Researcher: Which surface does the nanobody cover on our target, a methylated-DNA--protein-cysteine methyltransferase from the Bacteroidota/Chlorobiota group? These are the sequences, with the nanobody numbered sequentially rather than by an antibody scheme.

Target: MTETIFYKGIVKSPVGNLEITATDKGVRRIEFLDEPITRIYEMNSQVQKCKQQLQEYFKGTRKLFTIDLDLQGTEFQKLVWMSLLTIPYAVTVSYKFIAKMVGDPNAVRAVGMANNKNNIPIIIPCHRIVGNKGSLTGYAGGLWRKDWLINHELEYSNSEKQLNLF

Starting binder: QVQLVESGGGLVQAGGSLRLSCAASGFISDNSMLWWYRQAPGKEREWVAAIYIGTGKTWYADSVKGRFTISRDNAKNTVYLQMNSLKPEDTAVYYCNVIFVGANFSAEDYWGQGTQVTVSA

Co-folded model of the target and the binder:
Amino acid sequence: MTETIFYKGIVKSPVGNLEITATDKGVRRIEFLDEPITRIYEMNSQVQKCKQQLQEYFKGTRKLFTIDLDLQGTEFQKLVWMSLLTIPYAVTVSYKFIAKMVGDPNAVRAVGMANNKNNIPIIIPCHRIVGNKGSLTGYAGGLWRKDWLINHELEYSNSEKQLNLF
Amino acid sequence: QVQLVESGGGLVQAGGSLRLSCAASGFISDNSMLWWYRQAPGKEREWVAAIYIGTGKTWYADSVKGRFTISRDNAKNTVYLQMNSLKPEDTAVYYCNVIFVGANFSAEDYWGQGTQVTVSA
């Protein structure tokens, strides 16, 4: 019997409340919530680390997440999500860019579908894929959140402190 | 873990060429992207070229496409940016950045210190 134990936490953010779900293997889901949460959460170390890093991200001090992920999806979905993890902070790329990366430049629509099925937004940066000429198309959390996240990263990407850290 | 050192910058006349190097110390997995960025004074930092280490596939920003070429030497653990037909607008500090996905899909990134490229009219 392989019943999986889930741990949860919540982070308030400019894009609404975020519910974190993790297993002992890593973060499995981040969910945008539009309603207040009154539940008591049982957190593990994965949730605690994810909560801290999300708070740092929204303050603009964290550019890269070092969170273990417990990915659930098809082989193709995982390839797309892994590819997104290599797209840097404040960079946006086309769906065709990702299709080429995963080895099938003709799979643009399938990449878009996998991007919308991303269970771990922000950490797997599905907001960093845009359509032609930067158009915002499709986002499970709504286009306003996608726009917010893109502009948030642009605001903090050119800080003099970031350049001097290298 | 990984340290990146850019080199090859300098002063060159418009129309000239330079080859930048990004030498890595330490392990870089096949599931890694290496990005070249540049930042001119008073401008936002922008990526100009990228290579996926595992397959050698490359991407170029429109502003450099056809003029810049990424290549690599796995024996020296080094990625090159060949910059041809340089323009004054290419003047910037150039940085390399490596992002790779490790165990349990955790990501790591590393940056070099940058190398100055100056293109005179």

Modeller: It covers a largely hydrophobic stretch of helices and loops. CDR3 reaches the target's L64, D68, L69, L71, M82 and L85, while CDR1 and CDR2 lie over T86, P88, F97, K100 and M101. Every structure and outcome here is computed, not measured.

Researcher: The starting binder is our incumbent. Its A107, in CDR3, touches the target's L64. Is predicted binding worse or better with A107→M?

Modeller: Worse. The binder shifts pose, and M107 lands on the target's F97, K100 and M101. The longer side chain may not fit beside L64.

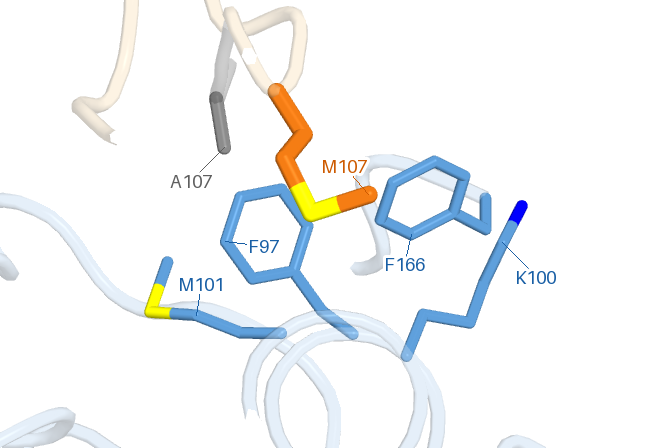
A107→M by the target's F97, K100 and M101, with the old binder overlaid on the new pose, the old side chain gray, the new orange and target residues blue. Only one of the repeated predictions is pictured each time, with dashes for its possible hydrogen bonds; the discussion ignores those that don't recur across predictions.

Researcher: N31 in CDR1 grazes the target's M82, and V101 in CDR3 rests on its L85. True or false: N31→D with V101→M is predicted to favor binding.

Modeller: False; it is strongly disfavored, and no reliable pose emerges. Added charge or bulk near these hydrophobic residues could be responsible.

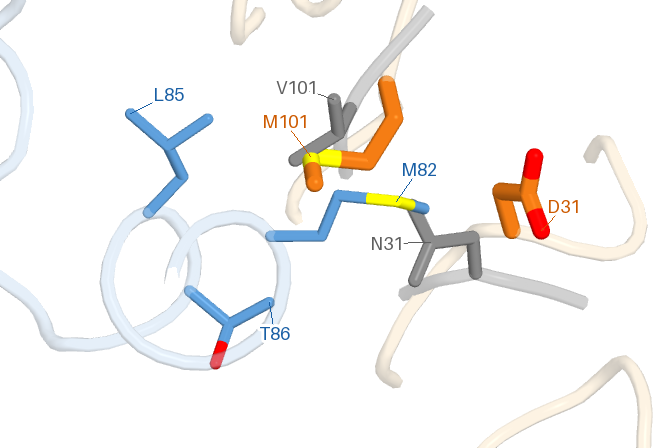
N31→D and V101→M near the target's M82, L85 and T86.

Researcher: K57 in CDR2 touches the target's K100, A107 touches L64, and N104 in CDR3 meets D68 and hydrogen-bonds backbone to backbone with L69. Would K57→A, N104→T and A107→P change predicted binding?

Modeller: Yes, it becomes much weaker, with no trustworthy placement. Proline might distort CDR3, but the mutations cannot be separated here.

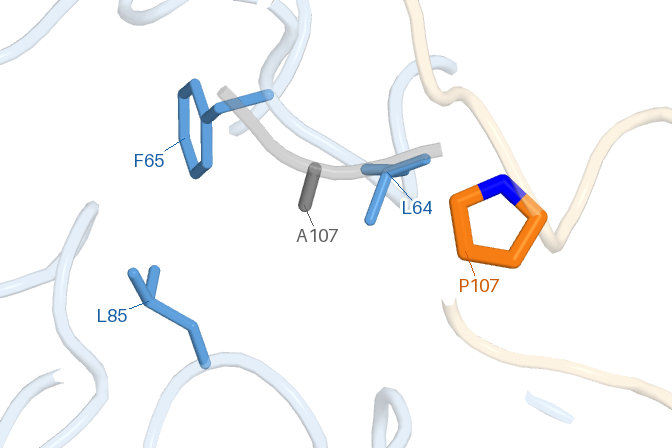
A107→P overlaid on the earlier pose, by the target's L64, F65 and L85.

Researcher: M33 in CDR1 lies against the target's T86, F97 and M101, with N31 near M82 and N104 at D68 and L69. Is the binder predicted to be worse after N31→T, M33→N and N104→D?

Modeller: Yes, far worse, and its position is uncertain. One possible cause is repulsion between D104 and the target's D68.

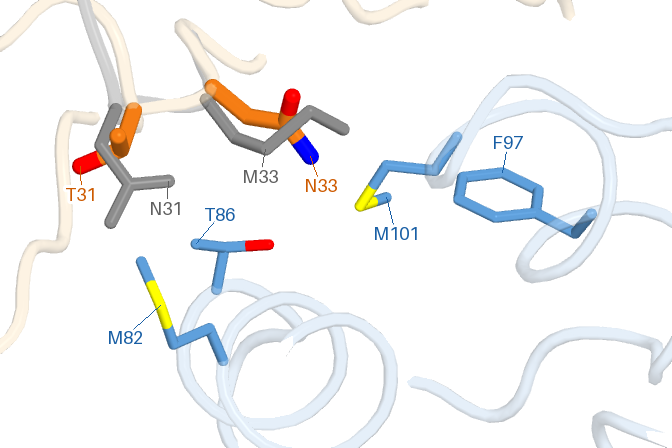
N31→T and M33→N overlaid on the earlier pose, by the target's M82, T86, F97 and M101.

Researcher: W59 in CDR2 covers the target's F97, K100 and M101, I99 in CDR3 meets T86 and P88, and N104 pairs with L69. Do W59→M, I99→S and N104→R tighten or loosen the modelled complex?

Modeller: They loosen it greatly, leaving no dependable pose. Shrinking two hydrophobic side chains plausibly removes too much packing.

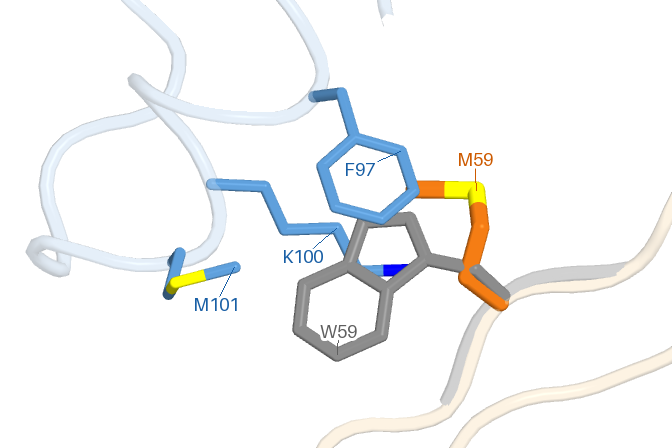
W59→M overlaid on the earlier pose, by the target's F97, K100 and M101.

Researcher: In CDR3, I99 meets the target's T86 and P88, F105 nestles among L69, L71 and M82, and S106 brushes T66, I67 and D68. Is predicted binding worse or better with I99→V, F105→I and S106→N?

Modeller: Much worse, with no convincing pose. Shorter, branched replacements at 99 and 105 may fill their sites poorly.

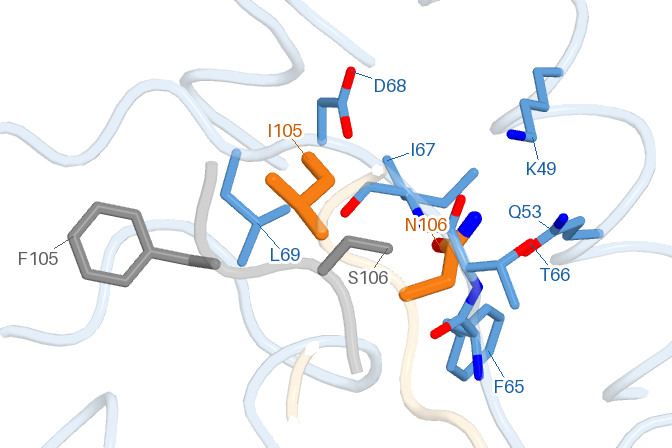
F105→I and S106→N overlaid on the earlier pose, by the target's T66, I67, D68 and L69.

Researcher: M33 touches the target's T86, F97 and M101, and F105 touches L69, L71 and M82. True or false: M33→T with F105→Y should favor binding in the model.

Modeller: True, by a large margin, and this candidate becomes the incumbent. T33 hydrogen-bonds to T86, while Y105 keeps the ring's hydrophobic neighbors. A well-matched polar partner for T86 may explain the gain, though either mutation could be responsible.

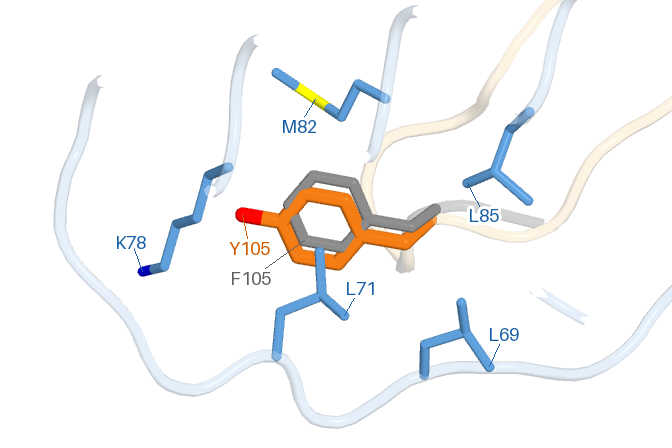
F105→Y among the target's L69, L71, K78, M82 and L85.

Researcher: Y52 in CDR2 rests on the target's M101, Y105 sits by L69, L71 and M82, and E108 in CDR3 skims L64. Would Y52→N, Y105→K and E108→Q alter predicted binding?

Modeller: Yes, it is far weaker, and the pose is unresolved. Two rings give way to polar groups, which probably suit those hydrophobic patches badly.

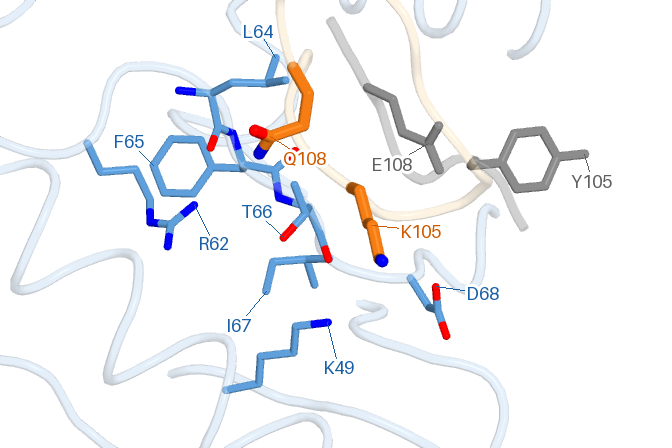
Y105→K and E108→Q overlaid on the earlier pose, near the target's L64, F65, I67 and D68.

Researcher: In CDR2, T55 hydrogen-bonds to the backbone of the target's M101, and T58 bonds through its own backbone to K100. Is the binder expected to be worse after T55→Y and T58→Q?

Modeller: Yes, much worse. Y55 touches M101 without the bond, and Q58 finds no lasting partner. The binder's W59 also loses M101, and its R45 loses a backbone bond to E160. The larger side chains may unseat CDR2.

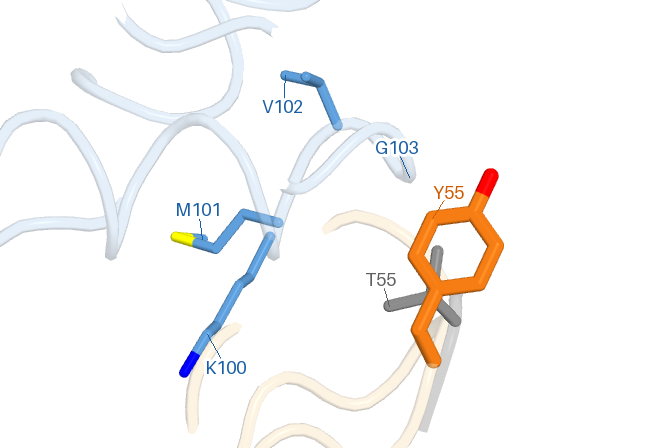
T55→Y by the target's K100, M101, V102 and G103.

Researcher: N104 touches the target's D68 and shares a backbone bond with L69. Does N104→T alone tighten or loosen the modelled complex?

Modeller: It loosens it greatly. T104 keeps no consistent contact, and the binder's K57, T58 and W59 all lose the target's K100. In this sequence, threonine may change how CDR3 sits, with effects reaching CDR2.

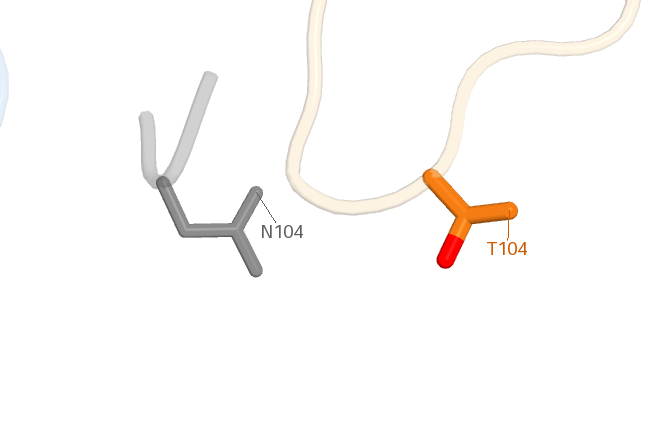
N104→T, with the old binder overlaid on the new pose.

Researcher: K57 lies against the target's K100. Is predicted binding worse or better with K57→A alone?

Modeller: Better, so the incumbent now carries A57. Alanine still touches K100, and the binder's V101 gains contact with M82. Removing a positive charge beside another lysine probably relieves repulsion.

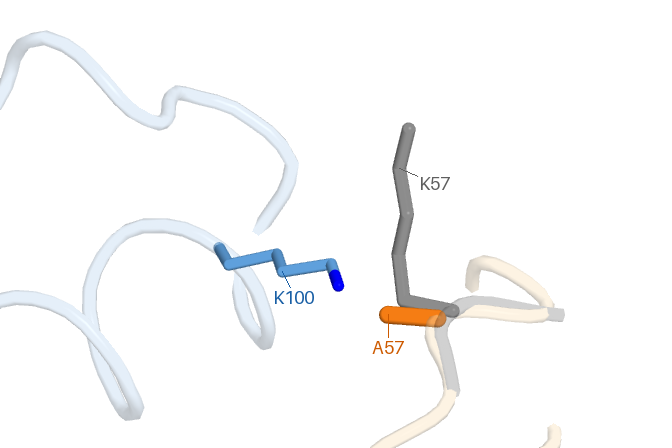
K57→A beside the target's K100.

Researcher: Y52 contacts the target's M101, and A107 contacts L64. True or false: Y52→W with A107→D is predicted to favor binding.

Modeller: False; it is heavily disfavored, and no credible pose remains. Aspartate may be costly beside a leucine, or tryptophan too bulky.

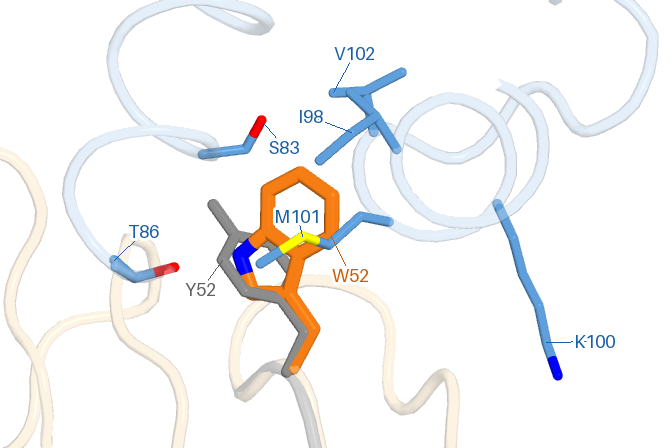
Y52→W overlaid on the earlier pose, by the target's T86, K100, M101 and V102.

Researcher: T33 bonds to the target's T86, T55 bonds to the M101 backbone, and Y105 lies among L69, L71 and M82. Would T33→I, T55→A and Y105→R change predicted binding?

Modeller: Yes, it weakens sharply. The pose changes, with I33 against M82 and T86, A55 at T66, and R105 bonded to the T92 backbone. Losing two hydrogen-bonding hydroxyls while charging a hydrophobic site probably undoes the earlier arrangement.

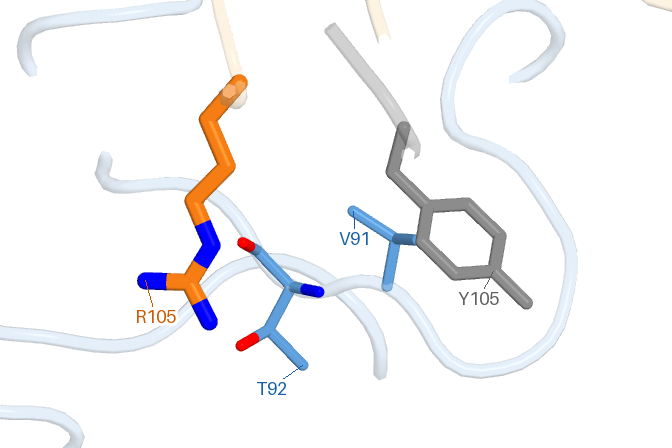
Y105→R by the target's V91 and T92, with the old binder overlaid on the new pose.

Researcher: W59 now spans the target's F97, K100, M101 and F166. S106 brushes T66 through D68, and D109 in CDR3 touches L64. Is the binder predicted to be worse after W59→Y, S106→Y and D109→I?

Modeller: Yes, far worse. Y59 keeps only F97, Y106 rests on T66, and I109 stays at L64. The binder's A50 gains F97, but N104 loses its backbone bond to L69. Reduced coverage at 59 and a displaced CDR3 could both contribute.

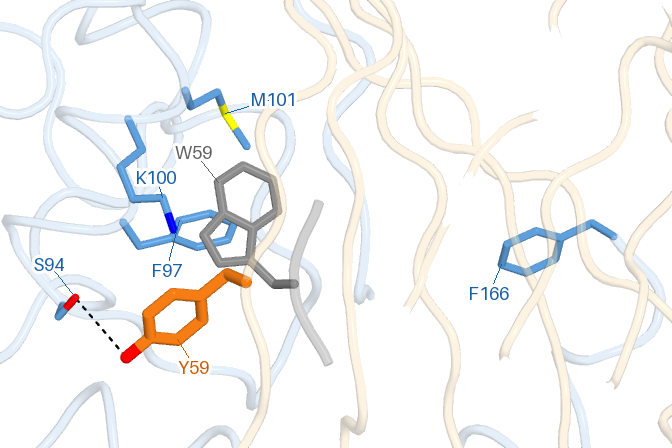
W59→Y by the target's F97, K100, M101 and F166.

Researcher: Y105 meets the target's L69, L71 and M82, and D109 meets L64. Do Y105→M and D109→S tighten or loosen the modelled complex?

Modeller: Neither; it is about the same, so the incumbent stays. Both replacements keep those partners, and the framework's E44 and R45 gain bonds to the target's backbone at S159 and N158. Flexible, hydrophobic methionine can apparently stand in for the ring.

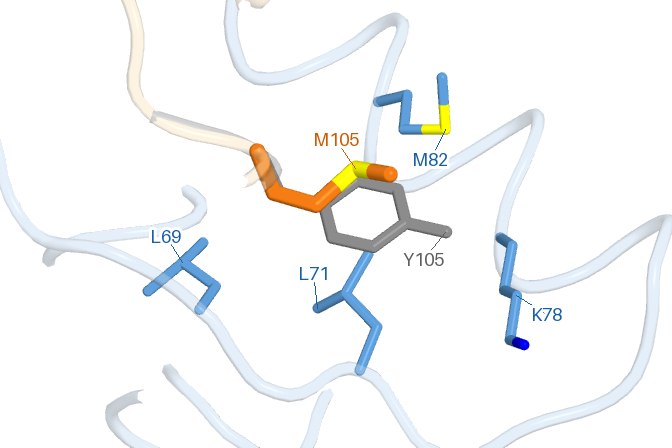
Y105→M among the target's L69, L71, K78 and M82.

Researcher: Y52 touches the target's M101, A57 touches K100, and A107 touches L64. Is predicted binding worse or better with Y52→W, A57→P and A107→I?

Modeller: Worse. W52 adds T86 and a bond to the M101 backbone, while T55 loses its own bond there. P57 keeps K100, I107 adds L85, and the framework's R45 and W47 gain bonds to N158 and Q162. Those extra contacts do not explain the decline.

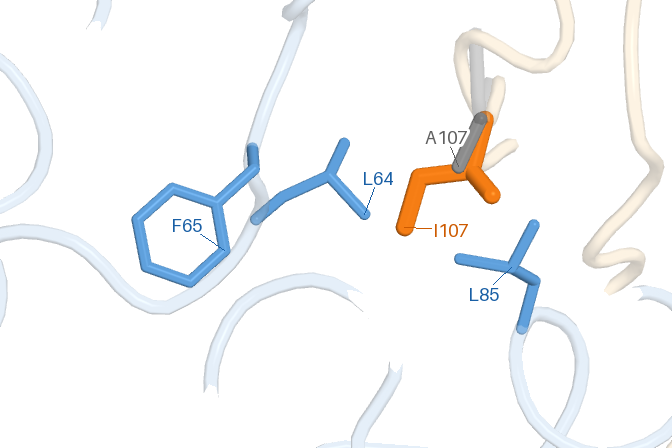
A107→I by the target's L64, F65 and L85.

Researcher: V101 rests on the target's M82 and L85, and E108 skims L64. True or false: V101→F with E108→L should favor binding in the model.

Modeller: False; it is strongly disfavored. F101 keeps only L85, and L108 has no stable partner. T33 gains packing against T86, but the binder's W35 loses V91. The ring may be too large for valine's space.

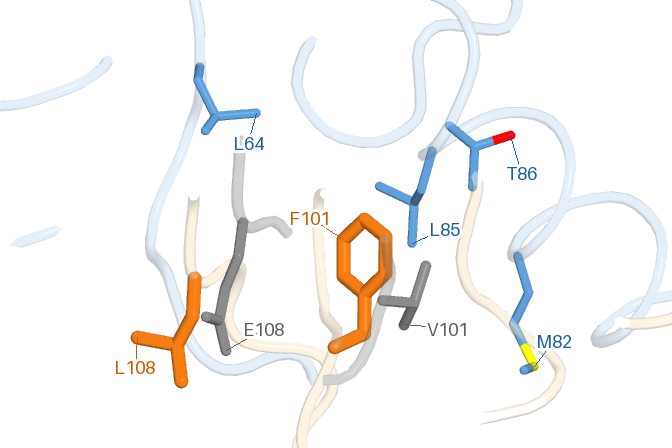
V101→F and E108→L near the target's L64, M82, L85 and T86.

Researcher: S32 in CDR1 and F100 in CDR3 only graze the target's T86, while N104 touches D68 and pairs with the L69 backbone. Would S32→A, F100→Q and N104→T change predicted binding?

Modeller: Yes, it becomes stronger, and this candidate takes over. A32 and Q100 remain marginal contacts. T104 keeps both partners and adds a hydrogen bond to D68, while E44 gains one to the E160 backbone. N104→T alone fared badly, so its effect seems to depend on A32, Q100 or the earlier A57.

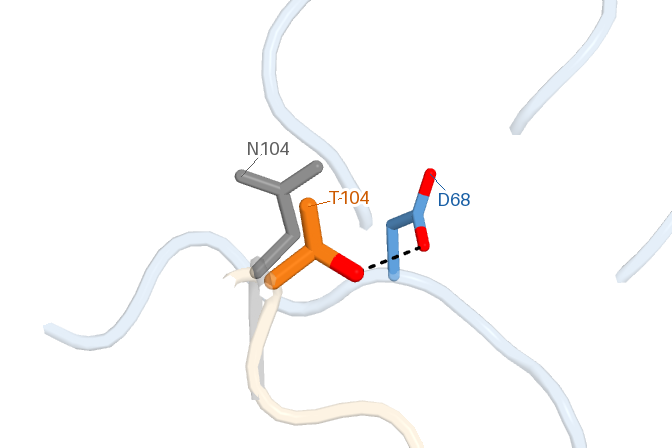
N104→T beside the target's D68.

Researcher: Which design is best overall?

Modeller: That candidate, carrying S32→A, M33→T, K57→A, F100→Q, N104→T and F105→Y. It is predicted to bind far better than the starting binder, with a confidently modelled interface.

Final binder: QVQLVESGGGLVQAGGSLRLSCAASGFISDNATLWWYRQAPGKEREWVAAIYIGTGATWYADSVKGRFTISRDNAKNTVYLQMNSLKPEDTAVYYCNVIQVGATYSAEDYWGQGTQVTVSA

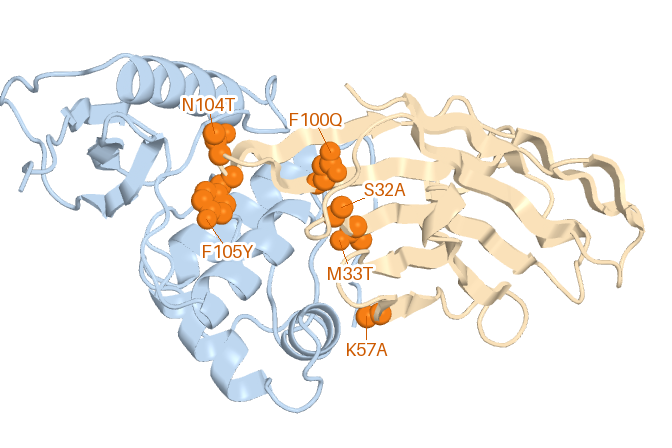
The whole final complex, with the target pale blue, the binder pale orange and side chains that differ from the start as orange spheres.

Researcher: What does this target want from a binder?

Modeller: The predictions favor hydrophobic packing supported by a few hydrogen bonds. In CDR3, that means tyrosine, or perhaps methionine, at 105 against the target's L69, L71 and M82, compact V101 on M82 and L85, I99 over T86 and P88, and small A107 beside L64. Position 104 pairs with the L69 backbone, and threonine there also bonds to D68, though only in a suitable sequence context.

In CDR1, they favor T33 bonding to the target's T86, beside W35, which is never varied but binds the T86 backbone and covers I87 and P88. In CDR2, they favor broad W59 across F97, K100 and M101, Y52 on M101, T55 and T58 for their hydrogen bonds, and small, neutral A57 facing K100.

The predictions argue against lysine at 57, charge at 105, extra bulk at 101 or 107, and smaller side chains at 59 or 99. Only K57→A, A107→M and N104→T appear singly, so the other preferences are inferred from combined mutations.